User: The target is the GpW protein: MDPTVLAWALAQPAGTRAAVLAAAFTGGTTRVTFDGRTVEYRSLDELGRALSVLHTAENAAARRPSVTFASFSREGSR
The starting antibody Fv, numbered sequentially along each chain, is: VH: EVQLVESGGNLVQPGGSLRLSCEVSGFTFSKSAMSWVRQAPGQGLEWLSIILVKGQTFYAESVKDRFTISRPDSKNTLYLQMNSLRAEDTGTYFCARTNFNKRSSMDVWGQGTTVTVSS VL: DIQMTQSPSSLSASVGDRVTITCQASQDIRNALNWYQQKPGKAPKLLIYGASNLYTGVSSKFSGSGSGTHFTLTISSLQPEDIATYYCQQVYSLLSSFGGGTKVEIK

This is the structural model for those sequences.
């Protein structure tokens, strides 16, 4: 389990998927209910991988490049 | 009412071993993450280790493979097993409760137990 | 490894002065920073969590600000009971680390 991913997930607002998965991971439970649906992970390792995937997806969305050909041309003239 | 009391600090020779204890009262030990932090004489705080509710552990590189944090829930006691002790391990050792609802802060601390590693 | 650098390492100020202590991270840690006070011979005590949130029971003369790589702790009016060493802690990772401390004294 990546300690940075877990620290990030624990800091997310209550009720978010990241926060619910993090609470389950730290509590040692593999049965997770979110938004009225229950998922049972085969292990804490699998739950931890789900957290890593969620972290990557949310960081990718937050870092979505605003670069266009015009914007990139300004940076590229360096 | 919430209390952490460390014990087991002693004078040991280099290469020796020591086990520190942290007795917990006033809160539900089985639902709290716990940490160890040390402080060399006249120096700053150094984070050492955390153990989560179900026994997952993380260690500072400086103590990895030499120190083992453990929490047998039946005893309301946190332990730190220290092996292969070195002079630089000399200091005061604190246990602390780590509160994930307060940004992983250490919101309760013991008063510390002193370890001296010298010939 | 996330290194935390505090400055100054020590300072001396008069009663009633506004004191500002800084902490700098070696990488962006967002708001994952906590502040502690340690009086001589005592255990540390939590003051501020998440860069700016005052912990329960802590005097409002303490305030924290900052994000990213630069953080400050402010004591609005220094008093003798504030003689202590102050530490920042990054919690961006569960592999956390402390700054080197800032010792605050009265002139």
């Amino acid at each position: 389990m990546d300690p940075t991913v877990l620290a990030w997930a624990l800091a997310q607002p209550a009720g978010t998927r990241a926060a619910v998965l993090a609470a389950a991971f730290t509590g040692g439970t593999t049965r997770v209910t979110f938004d009225g649906r229950t998922v049972e992970y085969r292990s804490l390792d699998e739950l931890g991988r789900a957290l890593s995937v969620l972290h990557t997806a949310e960081n990718a969305a937050a870092r979505r490049p605003s670069v266009t050909f015009a914007s990139f041309s300004r940076e590229g003239s360096r | 009412e919430v209390q952490l009391v460390e014990s087991g600090g002693n004078l040991v020779q280099p290469g020796g071993s020591l086990r520190l204890s942290c007795e917990v009262s006033g809160f539900t030990f089985s639902k709290s993450a716990m940490s160890w932090v040390r402080q060399a004489p006249g120096q700053g705080l150094e984070w050492l280790s955390i153990i989560l509710v179900k026994g997952q552990t993380f260690y500072a590189e400086s103590v990895k493979d030499r120190f083992t944090i453990s929490r047998p829930d039946s005893k309301n006691t946190l332990y730190l097993q220290m092996n292969s002790l070195r002079a630089e391990d000399t200091g005061t050792y604190f246990c602390a409760r780590t509160n994930f609802n307060k940004r992983s802060s250490m919101d309760v601390w013991g008063q510390g137990t002193t370890v001296t590693v010298s010939s | 490894d996330i290194q935390m650098t505090q400055s100054p390492s020590s300072l001396s100020a008069s009663v009633g002065d506004r004191v500002t202590i800084t902490c700098q991270a070696s990488q962006d840690i967002r708001n994952a920073l906590n502040w502690y006070q340690q009086k001589p011979g005592k255990a540390p005590k939590l003051l501020i969590y998440g860069a700016s949130n005052l912990y329960t029971g802590v005097s409002s003369k303490f305030s924290g600000s900052g994000s990213g790589t630069h953080f400050t702790l402010t004591i609005s009016s220094l008093q003798p009971e504030d003689i202590a060493t102050y530490y920042c802690q990054q919690v961006y990772s569960l592999l956390s680390s402390f700054g080197g401390g800032t010792k605050v004294e009265i002139k």

Expert: Every structure and effect on binding here is a computed prediction, not a measurement.

User: How's predicted binding affected by VL p.Ser93Leu/p.Leu94Val?

Expert: Negatively, and by a lot. In the starting CDR-L3, Ser93 rests against target Thr4, while Leu94 covers target Pro3, Leu6 and Ala7 and forms a backbone hydrogen bond with Pro3. The variant has no reliable pose. Added bulk at 93 or shorter reach at 94 could be responsible.

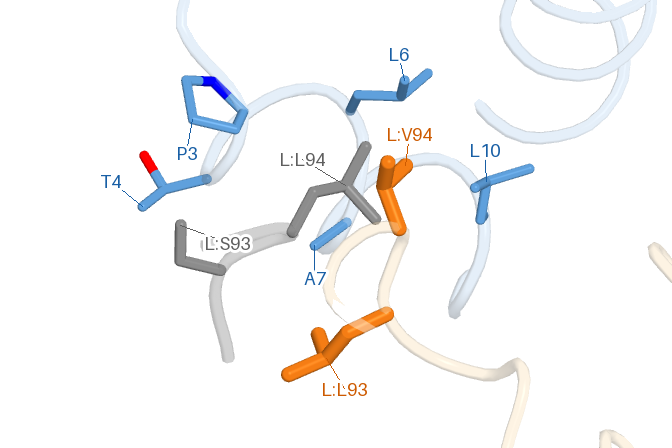
VL p.Ser93Leu/p.Leu94Val near target Pro3, Thr4, Leu6, Ala7 and Leu10, with old side chains gray, new ones orange and target residues blue. These views use one predicted model apiece and draw its polar contacts as dashes; the text counts only contacts that most of the models share.

User: Is modelled binding diminished in the VL p.Leu94Met variant?

Expert: No, it is predicted to stay about level. Methionine covers the same target Pro3, Leu6 and Ala7, suggesting that another long hydrophobic side chain fits. The backbone hydrogen bond and CDR-L3's contacts with target Thr4 go, while CDR-H2 gains packing on target Phe25 and Gly27. The starting design remains the current lead.

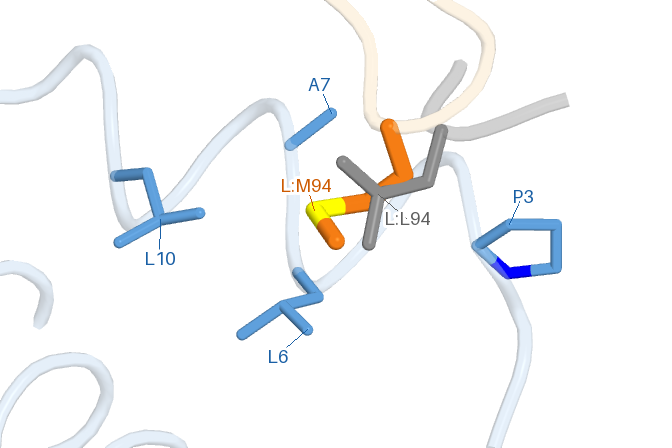
VL p.Leu94Met beside target Pro3, Leu6, Ala7 and Leu10.

User: Compare VH p.Phe100Ser/VL p.Arg30Gln with the current lead: which is expected to bind more tightly?

Expert: The current lead is. Phe100 in CDR-H3 lies against target Leu10, which serine only grazes. VL position 30 is marginal either way, brushing target Trp8 as arginine and Asn59 as glutamine. Lost hydrophobic packing is the likelier cause, though neither substitution is tested alone.

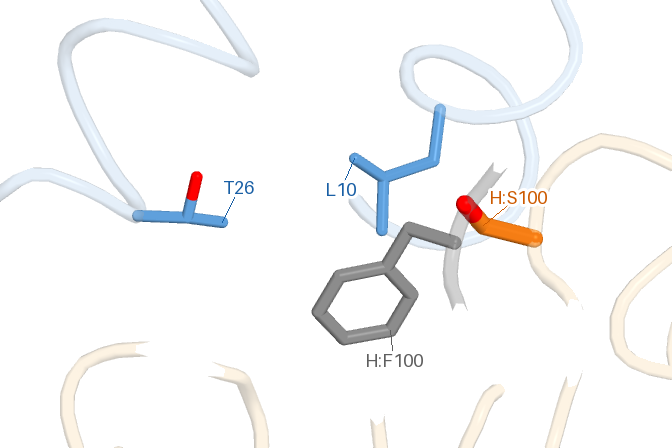
VH p.Phe100Ser with target Leu10 and Thr26.

User: Is it true that VH p.Phe58Ser would leave predicted binding unaffected?

Expert: No, it would drop sharply. Phe58 in CDR-H2 sits against target Pro3, and with serine no dependable pose emerges. A small polar side chain probably cannot replace the broad nonpolar face that suits a proline ring.

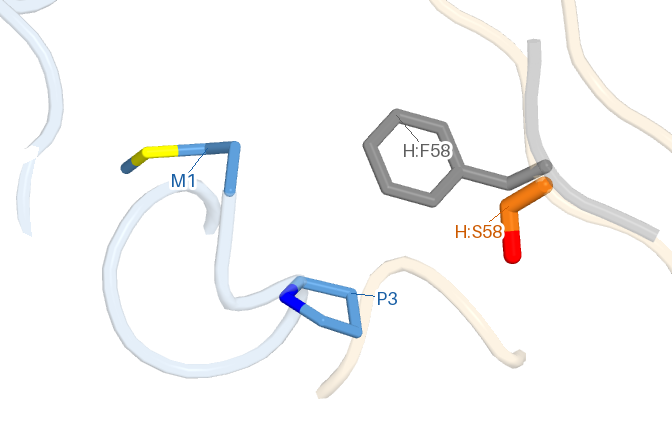
VH p.Phe58Ser laid onto the earlier design's pose, near target Met1 and Pro3.

User: How's computed binding affected by VH p.Leu52Lys?

Expert: Very negatively. Leu52 in CDR-H2 only brushes target Leu6 and Thr26, yet lysine leaves the complex without a credible pose. Such light contacts hardly explain the loss, but a charge may be costly in these largely nonpolar surroundings.

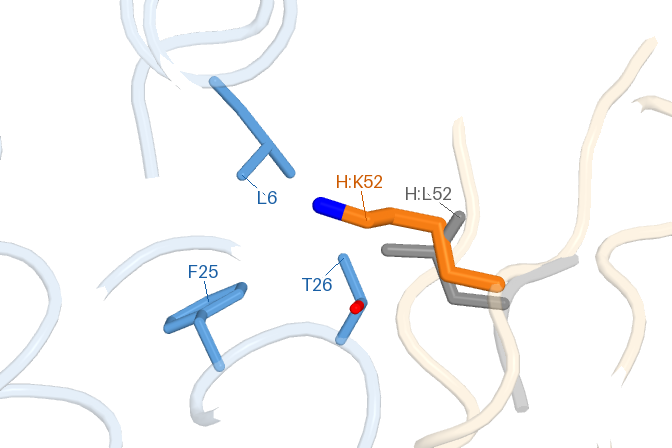
VH p.Leu52Lys laid onto the earlier design's pose, near target Leu6, Phe25 and Thr26.

User: Is predicted binding diminished in the VH p.Leu52Met/p.Lys54Gln variant?

Expert: Yes, greatly. The current lead has Leu52 skimming target Leu6 and Thr26, and Lys54 lying across target Gly27 and Gly28. The variant cannot be placed with confidence, so there are no new contacts to explain why two mild substitutions cost so much.

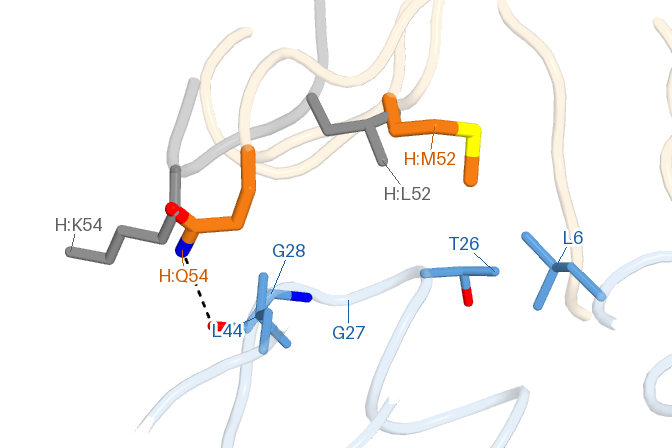
VH p.Leu52Met/p.Lys54Gln with target Leu6, Thr26, Gly27, Gly28 and Leu44.

User: Compare VH p.Gln56Tyr with the current lead: which is expected to bind more tightly?

Expert: The variant is, and it becomes the current lead. Gln56 in CDR-H2 packs only against target Phe25. Tyrosine keeps that contact, adds target Met1 and hydrogen bonds to its backbone, plausibly because it combines a broad ring with a hydroxyl. Nearby, VH Leu52, Val53 and Phe58 gain contacts with target Phe25, Gly27 and Met1, respectively.

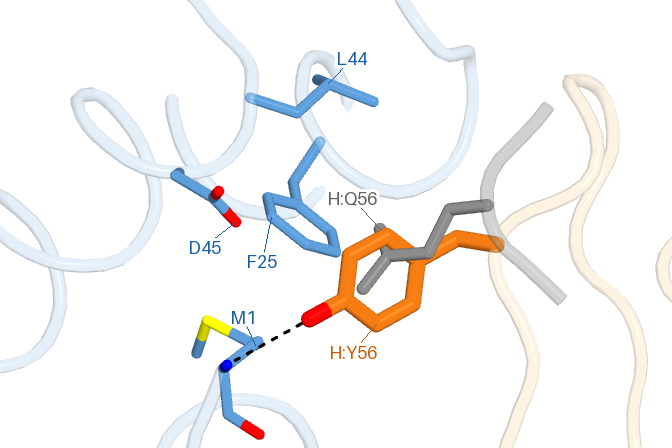
VH p.Gln56Tyr among target Met1, Phe25, Leu44 and Asp45.

User: Is it true that VH p.Arg103Lys would leave modelled binding unaffected?

Expert: No, it would fall steeply. Arg103 in CDR-H3 rests on target Ala11, which lysine scarcely reaches. VH Tyr56 also trades its hydrogen bond with target Met1 for one with Asp45, and VH Leu52 leaves target Thr26. Since the charge is kept, arginine's length and flat guanidinium group seem to matter.

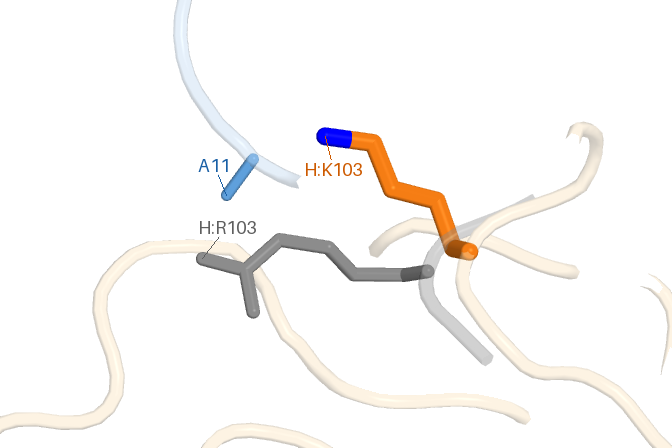
VH p.Arg103Lys beside target Ala11.

User: How's predicted binding affected by VL p.Ser93Leu alone?

Expert: Negatively, by a wide margin. Serine's contact with target Thr4 gives way to a glancing one with Ala7, and the pose shifts. CDR-H2 loses contacts with target Met1 and Thr26, and new ones with Leu44 and Asp45 do not appear to compensate. Leucine may be too large here, which could also account for the earlier result with VL p.Ser93Leu/p.Leu94Val.

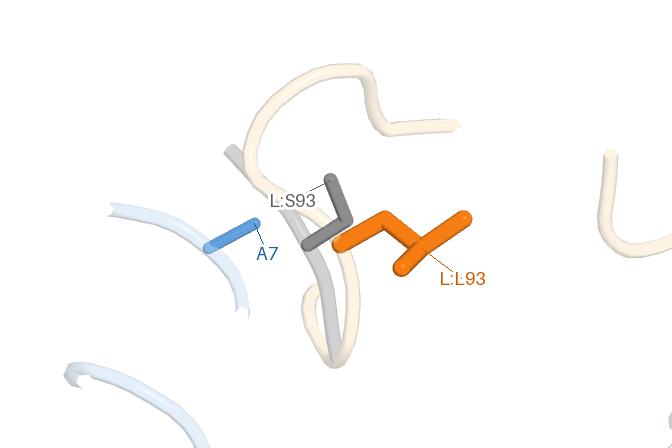
VL p.Ser93Leu near target Ala7, with the old binder laid onto the new pose.

User: Is computed binding diminished in the VL p.Ser93Asp variant?

Expert: Yes, severely. Aspartate likewise leaves target Thr4 and just grazes Ala7. VL Tyr92 loses Thr4 too, and VH Tyr56 again switches its hydrogen bond from target Met1 to Asp45. With both a hydrophobic and an acidic replacement faring poorly, serine's small size may be what counts.

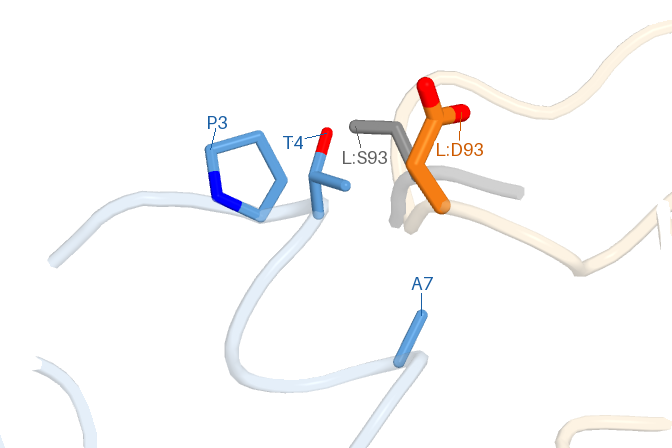
VL p.Ser93Asp with target Pro3, Thr4 and Ala7.

User: Compare VH p.Val53Met/p.Phe58Leu with the current lead: which is expected to bind more tightly?

Expert: Neither; they look equivalent, so the current lead stays. Position 53 moves from target Gly27 to Thr26. Leu58 keeps target Pro3 but gives up the Met1 and Leu6 contacts that phenylalanine now makes. A hydrophobic side chain on Pro3 may be enough, although Met53 could be masking a cost.

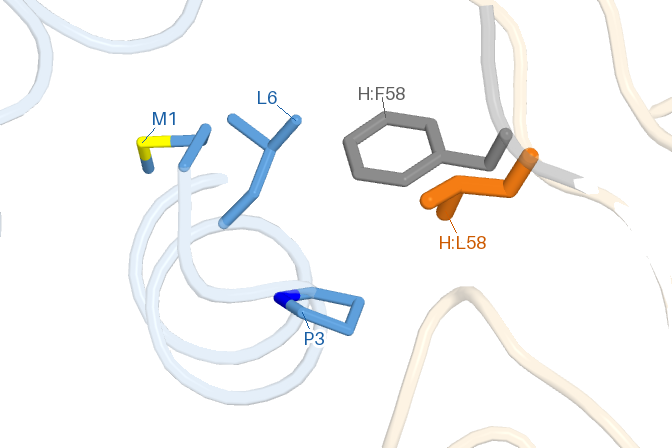
VH p.Phe58Leu with target Met1, Pro3 and Leu6.

User: Is it true that VH p.Tyr56Gln/p.Arg103Gly would leave predicted binding unaffected?

Expert: No, it would drop heavily. Glutamine retains target Phe25 but loses both the packing and the hydrogen bond at Met1. Glycine, having no side chain, gives up target Ala11 and makes no lasting contact. Both probably contribute, given the single substitutions at these positions.

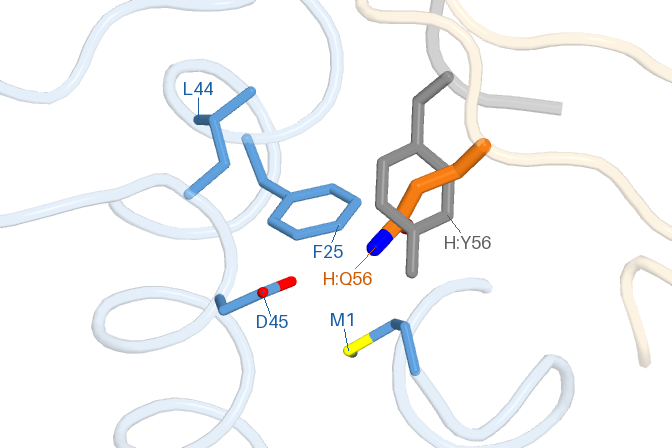
VH p.Tyr56Gln among target Met1, Phe25, Leu44 and Asp45.

User: How's modelled binding affected by VH p.Leu52Phe/p.Phe100Leu?

Expert: Positively, and this variant becomes the current lead. Leu52 packs against target Phe25 and Thr26, whereas phenylalanine spans Leu6 and Thr26. Leu100 keeps the contacts that Phe100 has by now with target Leu10 and Thr26. The ring may fit better at 52 while leucine suffices at 100, but the gain belongs to the pair.

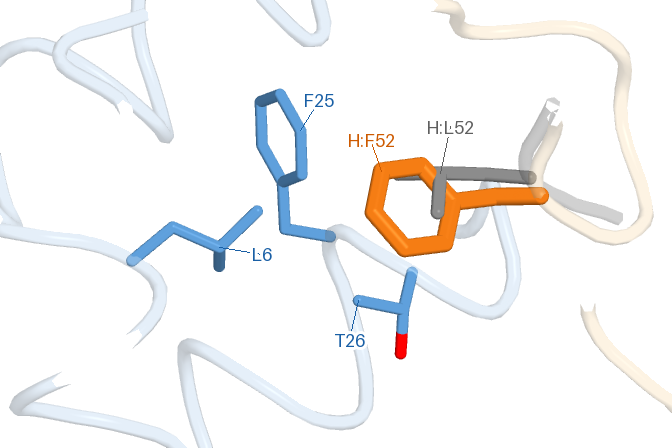
VH p.Leu52Phe with target Leu6, Phe25 and Thr26.

User: Is predicted binding diminished in the VH p.Phe52Ser/p.Leu100His variant?

Expert: Yes, drastically. Phe52 and Leu100 together cover target Leu6, Leu10 and Thr26, and with serine and histidine there is no trustworthy pose. Both substitutions make a hydrophobic patch more polar, a likely cause, though their shares cannot be separated.

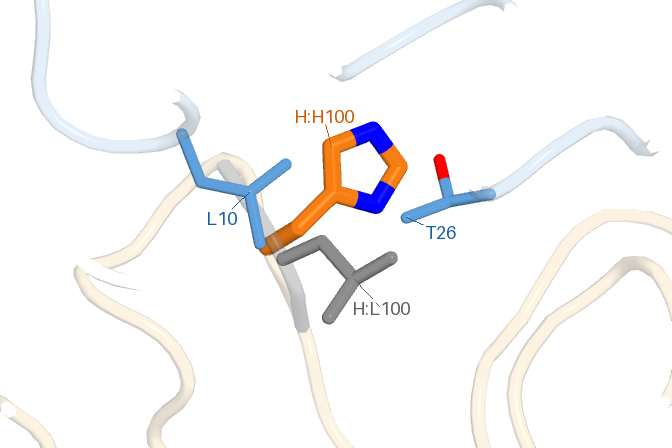
VH p.Leu100His laid onto the earlier design's pose, near target Leu10 and Thr26.

User: Compare VH p.Phe58Asn with the current lead: which is expected to bind more tightly?

Expert: The current lead, by far. Phe58 covers target Met1, Pro3 and Leu6, and asparagine yields no convincing pose. Asparagine is close in size to the leucine tolerated alongside Met53, so polarity looks like the problem, as it may be with serine.

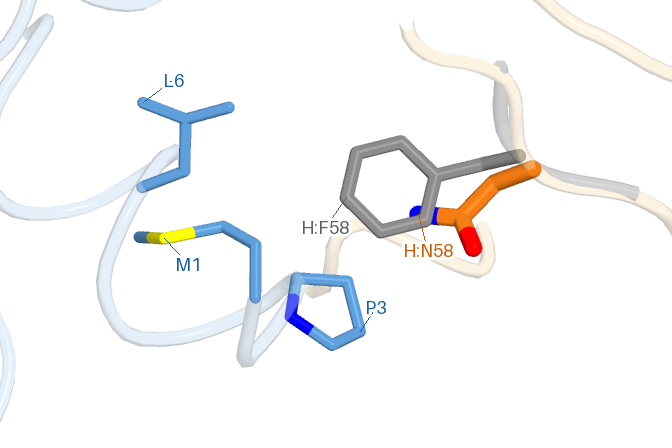
VH p.Phe58Asn laid onto the earlier design's pose, near target Met1, Pro3 and Leu6.

User: Is it true that VL p.Leu94Gly would leave computed binding unaffected?

Expert: No, it would fall a long way. The packing on target Pro3, Leu6 and Ala7 disappears along with the backbone hydrogen bond, and the antibody adopts a different pose. Methionine also loses that bond at no clear cost, so the hydrophobic side chain is probably the anchor.

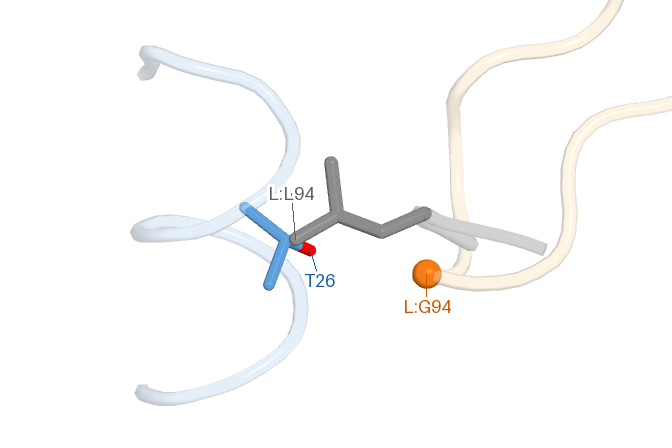
VL p.Leu94Gly with target Thr26, the old binder laid onto the new pose.

User: How's predicted binding affected by VH p.Lys54Gly?

Expert: Positively, making this variant the current lead. Lysine's packing on target Gly28 goes, but VH Gly54 and Val53 both form backbone hydrogen bonds with target Thr26. Glycine's flexibility probably lets CDR-H2 settle closer, outweighing the contacts lost between VH Val53 and target Gly27 and between VL Ser93 and target Thr4.

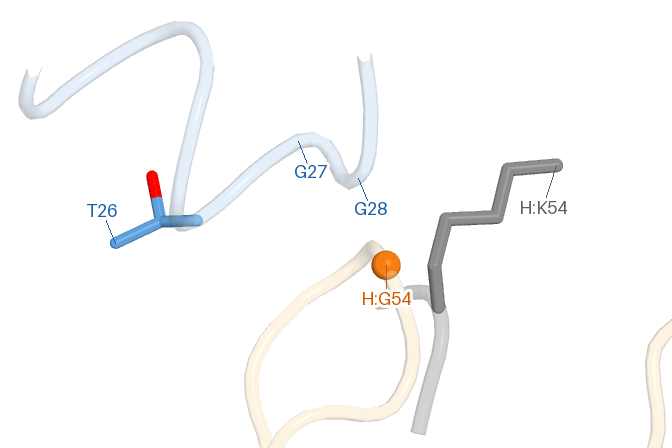
VH p.Lys54Gly with target Thr26, Gly27 and Gly28.

User: Is modelled binding diminished in the VH p.Phe52Ile variant?

Expert: Yes, substantially. Isoleucine packs against target Phe25 instead of Leu6 and Thr26. Both backbone hydrogen bonds to Thr26 vanish, as does the one from VH Tyr56 to target Met1. Hydrophobicity alone seems insufficient, and branching next to the backbone may unsettle the loop.

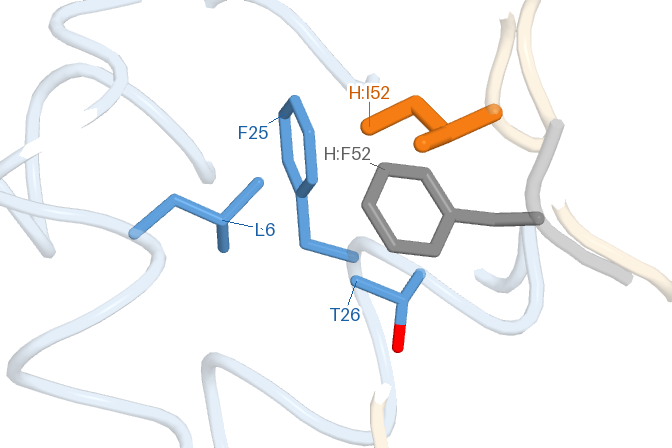
VH p.Phe52Ile with target Leu6, Phe25 and Thr26.

User: Which design comes out best overall?

Expert: The one carrying VH p.Leu52Phe/p.Lys54Gly/p.Gln56Tyr/p.Phe100Leu, with VL unchanged. It is predicted to bind far better than the start, with a confidently modelled interface.

Its sequence is: VH: EVQLVESGGNLVQPGGSLRLSCEVSGFTFSKSAMSWVRQAPGQGLEWLSIIFVGGYTFYAESVKDRFTISRPDSKNTLYLQMNSLRAEDTGTYFCARTNLNKRSSMDVWGQGTTVTVSS VL: DIQMTQSPSSLSASVGDRVTITCQASQDIRNALNWYQQKPGKAPKLLIYGASNLYTGVSSKFSGSGSGTHFTLTISSLQPEDIATYYCQQVYSLLSSFGGGTKVEIK

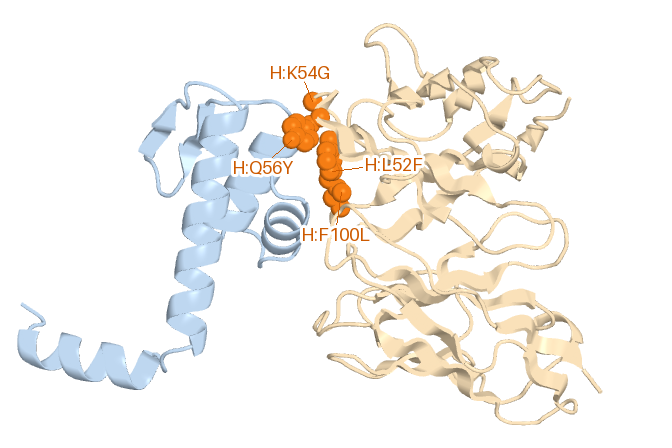
The whole final complex, with the target pale blue, the binder pale orange and side chains that differ from the start as orange spheres.

User: What does this target want from a binder?

Expert: The predictions favor hydrophobic cover over the target's helical Pro3, Leu6, Ala7 and Leu10. That means leucine or methionine at VL 94, with VL Leu95 also on Pro3, phenylalanine or perhaps leucine at VH 58, and Phe52 paired with Leu100 in VH, both also touching target Thr26.

Around that patch, they favor VH Tyr56 for packing on target Phe25 and hydrogen bonding to Met1, and VH Gly54 for backbone bonds to target Thr26. VH Arg103 is best kept on target Ala11, and VL Tyr92 near target Thr4 beside a small Ser93.

They disfavor polar or charged side chains at VH 52, 58 and probably 100, isoleucine at VH 52, shorter side chains at VH 103, glycine at VL 94, and leucine or aspartate at VL 93. New contacts with target Leu44 and Asp45 are no sign of progress, since they appear only in variants predicted to bind much more weakly.